The target is the HigA-family addiction module antidote protein from Rickettsia.

Target sequence: MEPMGISQSKLARDIDVPVTRINNIIKHHRSISPDTALRLGKYFNINPRWWMNMQNQYDLELAEDEGWKITEDRIRTFSMAS

Starting antibody Fv, with heavy (HC) and light (LC) chains each numbered sequentially: VH: QVQLQESGPGLVKPSETLSLTCTVSGFLDGPSQYHWVRQAPGKGLEWLGVIIVIGVTFYNTPFTSRLTISVDTSKNQFSLKLSSVTAADTAVYYCARSVTEPLGHWGQGTLVTVSS VL: EIVLTQSPDFQSVTPKEKVTITCRASQSVGSYLHWYQQKPDQSPKLLIKHASTLVSGIPSRFSGSGSGTDFTLTINSLEAEDAATYYCQQAYELPLTFGQGTKLEIK

In silico complex, binder last:
Amino acid sequence: MEPMGISQSKLARDIDVPVTRINNIIKHHRSISPDTALRLGKYFNINPRWWMNMQNQYDLELAEDEGWKITEDRIRTFSMAS
Amino acid sequence: QVQLQESGPGLVKPSETLSLTCTVSGFLDGPSQYHWVRQAPGKGLEWLGVIIVIGVTFYNTPFTSRLTISVDTSKNQFSLKLSSVTAADTAVYYCARSVTEPLGHWGQGTLVTVSS
Amino acid sequence: EIVLTQSPDFQSVTPKEKVTITCRASQSVGSYLHWYQQKPDQSPKLLIKHASTLVSGIPSRFSGSGSGTDFTLTINSLEAEDAATYYCQQAYELPLTFGQGTKLEIK
């Protein structure tokens, strides 16, 4: 997440969060909170709602990669016909 | 006065991968977002996806399995790859840049035709 | 996803007339609505940002209004060079979506 050469320490200082929060997001693939989305939105000049949209798409892709194909066949689709 | 220019092949065979590059004058900056938009002949605008320079992307729902957008900051470029193309992918492809939300800067567009 | 519906799809107009184009969103987009002009064989050009802010360099005959779900682009005194297709676009959330377009022709 740092192709521009921004260090985790610099990012953490510039958005006023502990560096462990940045590290947890990057190294542990931890979800971005609304508070963090607001801070990153200001820092990168990005609509914070867009950050949350990006996280949602990523989170679904990850869940699908973690075994959804196997689980999916066991789930029934809701039907009004009975 | 940022300028964007699309480049890539104008003809792609069905089932192959469409590959385009957008070159940005100056440099790719962090406060900006970089988009791909297409327009089928005689049709409206269709937004494909966005990338920011740290590599974070969002792809429009119909394209999530086929679309890859990437950046190369050393070349001031971002790129589009669309796999498994059909005739329905024939369109003019635009790259565009936003700073806040509106798409303020557009390339001139490049026609890509998918034909046997 | 947020659907934008423009009206009318097409309009043939006489120079100097007032033209009104509407855009209706399927849910509130606040003021995150933008208007673009596209002339034949050209890229789209941003006219109005955030519903009502005229972009620098765009003639003052263009204006935008609205918020929430109902938005309007107005051309007060149409010029021949305004013949184009006009699109609204929401940026409230991803995916970004465009209206279907409104084509204006000069009589």

All structures and binding outcomes here are predictions, with no affinity measurements behind them.

## Trial 1: HC T57I

HC Thr57, in CDR-H2, only grazes target Met54 and Gln57. Swapping it for isoleucine gives a predicted loss, so the starting design remains the current lead. The isoleucine finds no steady partner, and its neighbours HC Val56 and Phe58 lose contacts with target Asn53, Met54 and Gln57. New contacts form elsewhere but apparently do not compensate.

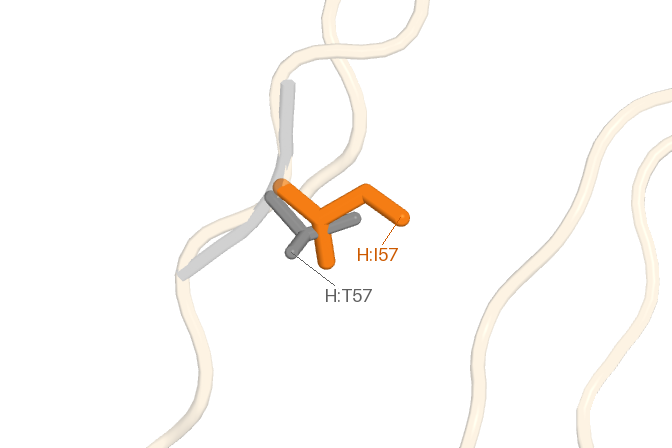
HC T57I, with the old binder overlaid on the new pose: old side chain gray, new orange, and no target residue (blue in other close-ups) near enough to draw. Here and below, any dashes link polar atoms that lie close in one sampled model; some don't hold up in repeat predictions, and the text doesn't count them.

## Trial 2: HC I52F

Phenylalanine replaces HC Ile52, a CDR-H2 residue lying against target Ile46, Trp51 and Met54. Computed binding goes up, and this variant becomes the current lead. The ring keeps those partners and adds target Phe44 and Trp50, probably filling this hydrophobic, aromatic patch more completely.

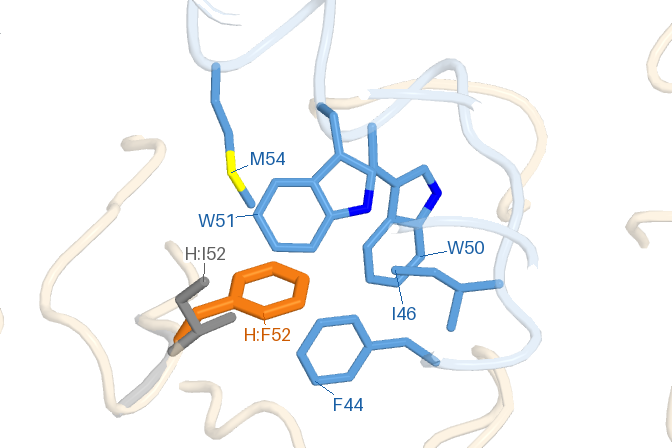
HC I52F among target Phe44, Ile46, Trp50, Trp51 and Met54, with the old binder overlaid on the new pose.

## Trial 3: HC F58Y and T100G

Tyrosine replaces HC Phe58, which meets target Asn53, Met54 and Gln57, while glycine replaces HC Thr100 in CDR-H3, beside target Asn45. The pair brings a predicted gain and is carried forward. Tyrosine keeps the same partners, and glycine skims target Phe44, Asn45 and Ile46. The added hydroxyl may suit its polar neighbours, or glycine may relieve crowding, but neither swap is tested alone.

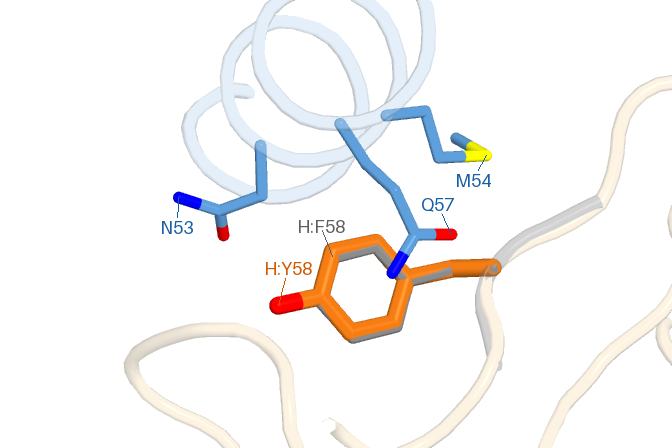
HC F58Y beside target Asn53, Met54 and Gln57.

## Trial 4: HC P31M

In CDR-H1, HC Pro31 rests on target Phe44. Methionine here leaves computed binding about level and is not adopted. It also reaches target Ile6 and Tyr43, but other HC contacts with target Met4 and Gly5 disappear, perhaps cancelling any benefit.

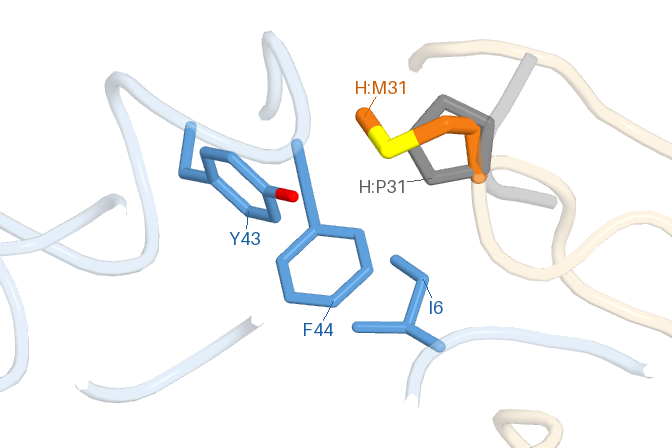
HC P31M with target Ile6, Tyr43 and Phe44.

## Trial 5: HC Y59H

HC Tyr59, in CDR-H2, hydrogen-bonds through its backbone to target Gln57. A swap to histidine is predicted to be harmless, though the current lead stays unchanged. The bond persists, as is reasonable for a main-chain interaction.

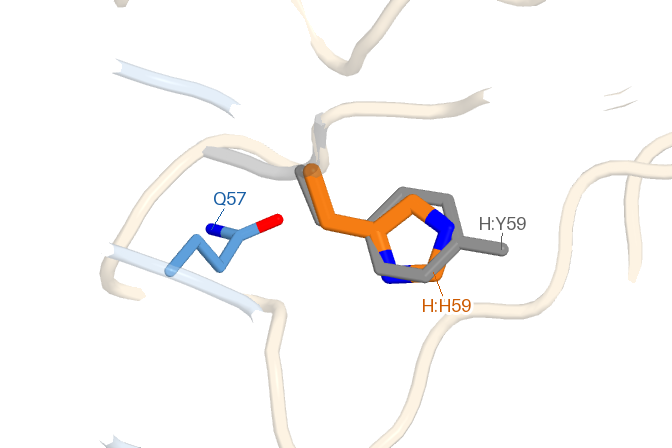
HC Y59H near target Gln57.

## Trial 6: HC Y59A

Alanine removes the ring of HC Tyr59, the backbone partner of target Gln57, altogether. Predicted binding hardly moves, and tyrosine is retained. The hydrogen bond again survives, suggesting that this side chain contributes little.

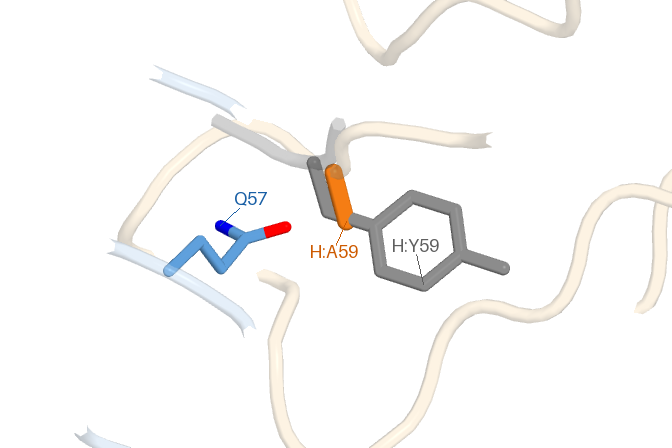
HC Y59A near target Gln57.

## Trial 7: HC E101Y

HC Glu101, in CDR-H3, touches target Ile46 and Trp50 and hydrogen-bonds to the backbone of target Asn47. Tyrosine causes a large predicted loss and is rejected. Its ring lies along target Asn45, Ile46 and Asn47 without that bond, and both it and HC Phe52 are out of contact with target Trp50. Its bulk probably disturbs the surrounding fit.

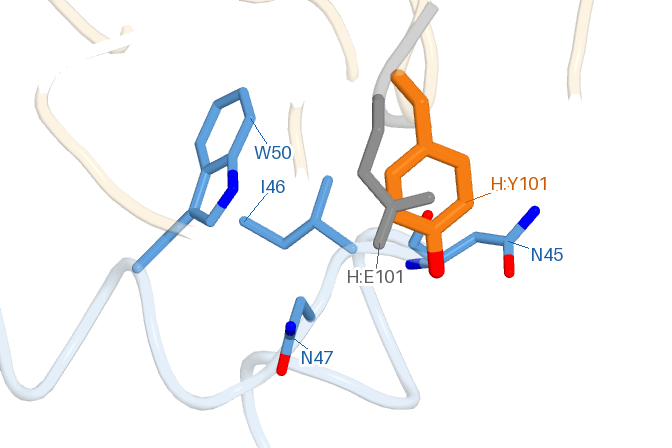
HC E101Y with target Asn45, Ile46, Asn47 and Trp50.

## Trial 8: HC E101P

Proline takes the place of HC Glu101, beside target Ile46, Asn47 and Trp50. The swap is predicted to be neutral and is not kept. Proline only brushes the target, while a backbone hydrogen bond appears between HC Gly100 and target Phe44. That bond may offset the interactions glutamate supplied.

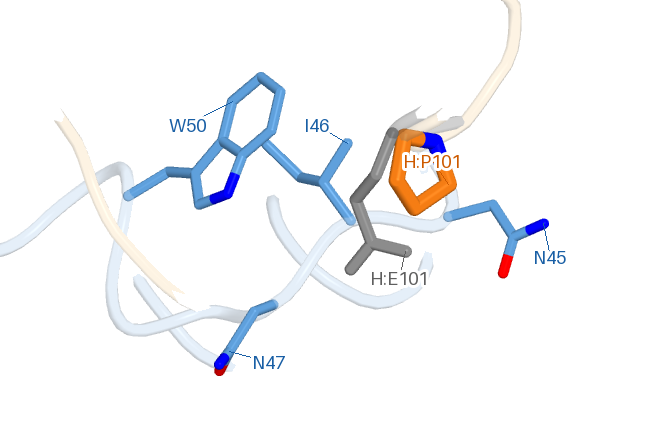
HC E101P with target Asn45, Ile46, Asn47 and Trp50.

## Trial 9: LC L94T

LC Leu94, in CDR-L3, sits against target Trp50 and Asn53, with a backbone hydrogen bond to the latter. With threonine, computed binding goes down, so leucine stays. The bond and the tryptophan contact remain, but packing against target Asn53 is lost, along with some HC contacts. The shorter, more polar side chain probably covers this helix less well.

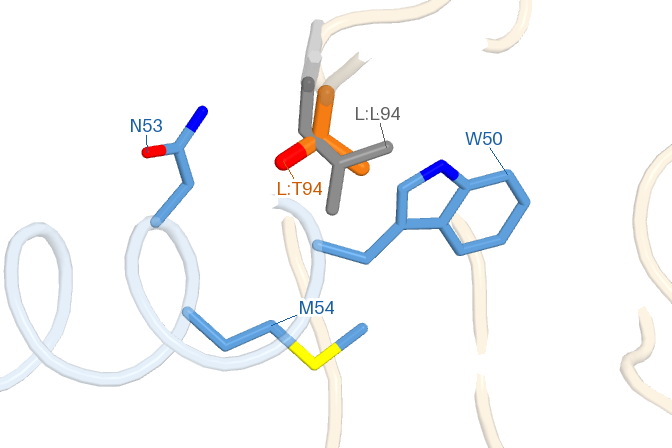
LC L94T beside target Trp50, Asn53 and Met54.

## Trial 10: HC G100D and LC L96F

Aspartate replaces HC Gly100, which skims target Phe44 through Ile46, and phenylalanine replaces LC Leu96, a CDR-L3 contact of target Trp50. Together they are predicted to be very harmful, and both are dropped. Aspartate hydrogen-bonds to target Asn45 and phenylalanine still meets target Trp50, but that tryptophan trades HC His35 for HC Gln33 as a partner. Crowding at either site could be responsible.

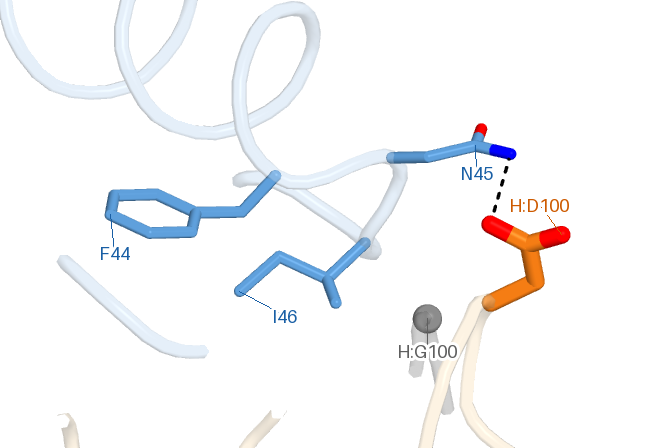
HC G100D with target Phe44, Asn45 and Ile46.

## Trial 11: HC E101I

This swap puts isoleucine where HC Glu101 meets target Ile46, Asn47 and Trp50. The result is a predicted loss, and the current lead stands. Isoleucine makes no lasting target contact and, unlike proline, brings no new backbone bond nearby, which may explain the difference.

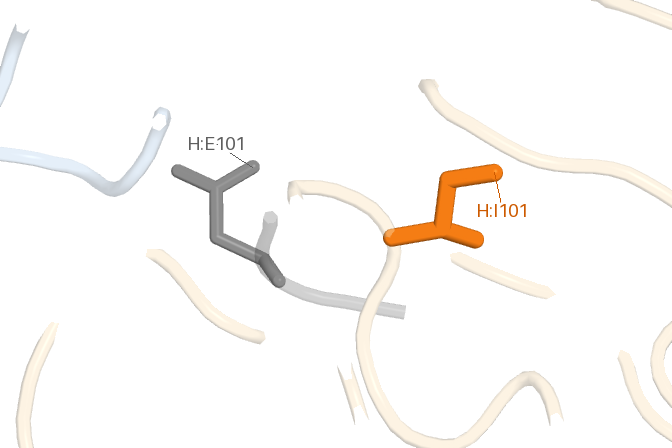
HC E101I, with the old binder overlaid on the new pose and no target residue near enough to draw.

## Trial 12: LC Y32T

LC Tyr32, in CDR-L1, leans on target Asn47. Threonine makes no appreciable difference to computed binding and is not carried forward. The contact vanishes, as does that between LC Glu93 and target Arg49, so neither seems essential.

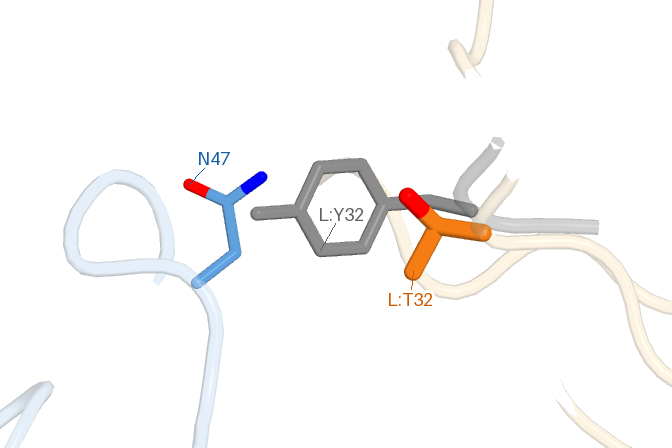
LC Y32T near target Asn47.

## Trial 13: LC E93L

Leucine replaces LC Glu93, which lies alongside target Arg49 in the part of the interface formed by CDR-L3. This is predicted to be harmful, and glutamate stays. Leucine still touches the arginine, so the contacts do not explain the result. Losing a negative charge near a positive one is a plausible cause.

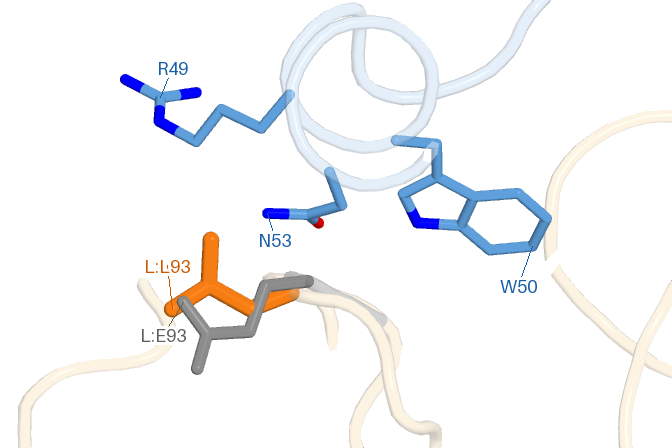
LC E93L with target Arg49, Trp50 and Asn53.

## Trial 14: HC E101D

Aspartate shortens HC Glu101, the partner of target Ile46, Asn47 and Trp50, while preserving its charge. Computed binding goes up, and the swap joins the current lead. Aspartate touches only target Trp50, while LC Leu94 regains a contact with target Met54 that lapsed in trial 3. The smaller acid may let the two chains settle more comfortably on the target.

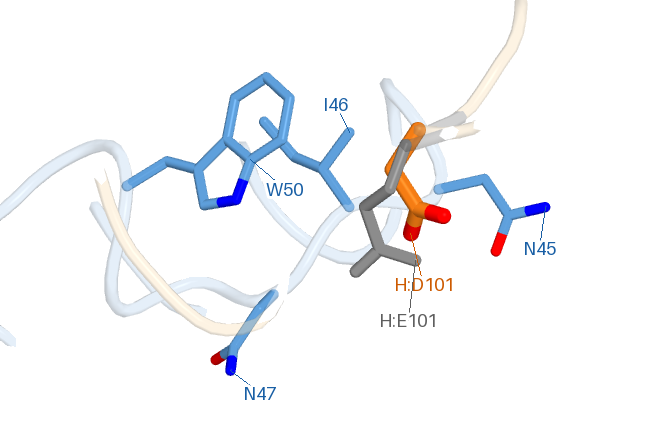
HC E101D with target Asn45, Ile46, Asn47 and Trp50.

## Trial 15: HC P31G and D101Q

HC Pro31, now against target Tyr43 and Phe44, becomes glycine, and HC Asp101, against target Trp50, becomes glutamine. A predicted loss follows, and neither is kept. Glycine only grazes target Phe44, glutamine shifts to target Ile46, and several HC contacts with target Met4 disappear. A looser CDR-H1 or the longer, uncharged CDR-H3 side chain could each contribute.

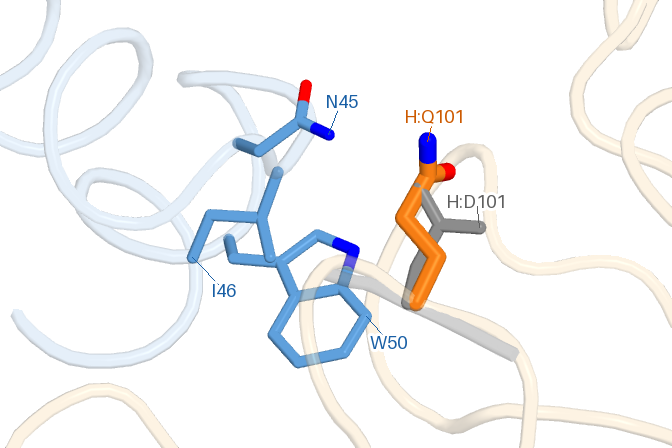
HC D101Q with target Asn45, Ile46 and Trp50.

## Trial 16: HC G100L

HC Gly100, in light contact with target Phe44 through Ile46, is swapped for leucine. Computed binding goes down sharply, so glycine remains. Leucine touches target Asn45 and contacts elsewhere are unchanged, leaving the size of the loss unexplained. The loop may need glycine's small size or backbone freedom, which would also fit trials 3 and 10.

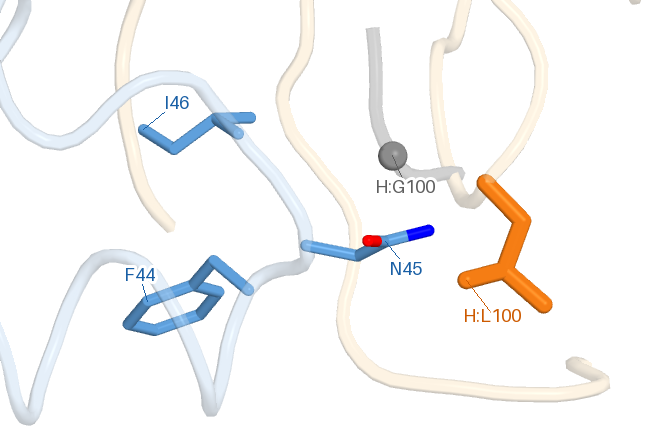
HC G100L with target Phe44, Asn45 and Ile46.

## Trial 17: LC E93L and L94Y

Leucine replaces LC Glu93, beside target Arg49, and tyrosine replaces LC Leu94, against target Trp50, Asn53 and Met54. The predicted loss is large, and the current lead is retained. The modelled pose is too uncertain for contacts to be assigned. LC E93L alone cost less in an earlier lead, suggesting that tyrosine adds to the harm, perhaps through its bulk.

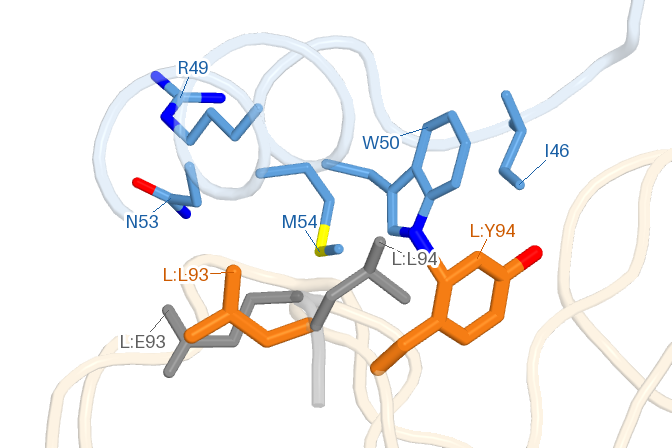
LC L94Y and E93L with target Ile46, Arg49, Trp50, Asn53 and Met54.

## The final design and what the predictions favor

The best design is that of trial 14, which carries HC I52F, F58Y, T100G and E101D and shows a large predicted gain over the start, with a confidently modelled interface.

Final sequence: VH: QVQLQESGPGLVKPSETLSLTCTVSGFLDGPSQYHWVRQAPGKGLEWLGVIFVIGVTYYNTPFTSRLTISVDTSKNQFSLKLSSVTAADTAVYYCARSVGDPLGHWGQGTLVTVSS VL: EIVLTQSPDFQSVTPKEKVTITCRASQSVGSYLHWYQQKPDQSPKLLIKHASTLVSGIPSRFSGSGSGTDFTLTINSLEAEDAATYYCQQAYELPLTFGQGTKLEIK

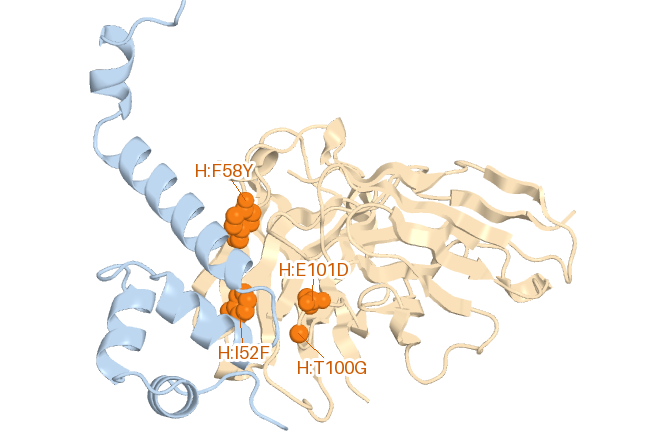
The whole final complex, with the target pale blue, the binder pale orange and side chains that differ from the start as orange spheres.

The predictions favor a binder that covers the hydrophobic patch of target Phe44, Ile46, Trp50, Trp51 and Met54. Phenylalanine suits HC position 52, and leucine suits LC position 94 better than threonine and probably tyrosine. HC His35 and LC Leu96 also meet target Trp50, an aromatic residue at HC position 58 lies along target Asn53, Met54 and Gln57, and HC loop and framework residues gather around target Met4.

In CDR-H3, the predictions favor compact residues: glycine at HC position 100 and the short, acidic aspartate at HC position 101. Glutamate is preferred to leucine at LC position 93, near target Arg49. HC positions 31 and 59 and LC position 32 tolerate the single swaps tried. The clearest predicted liability, and the main thing to avoid, is a bulky side chain at HC position 100 or 101.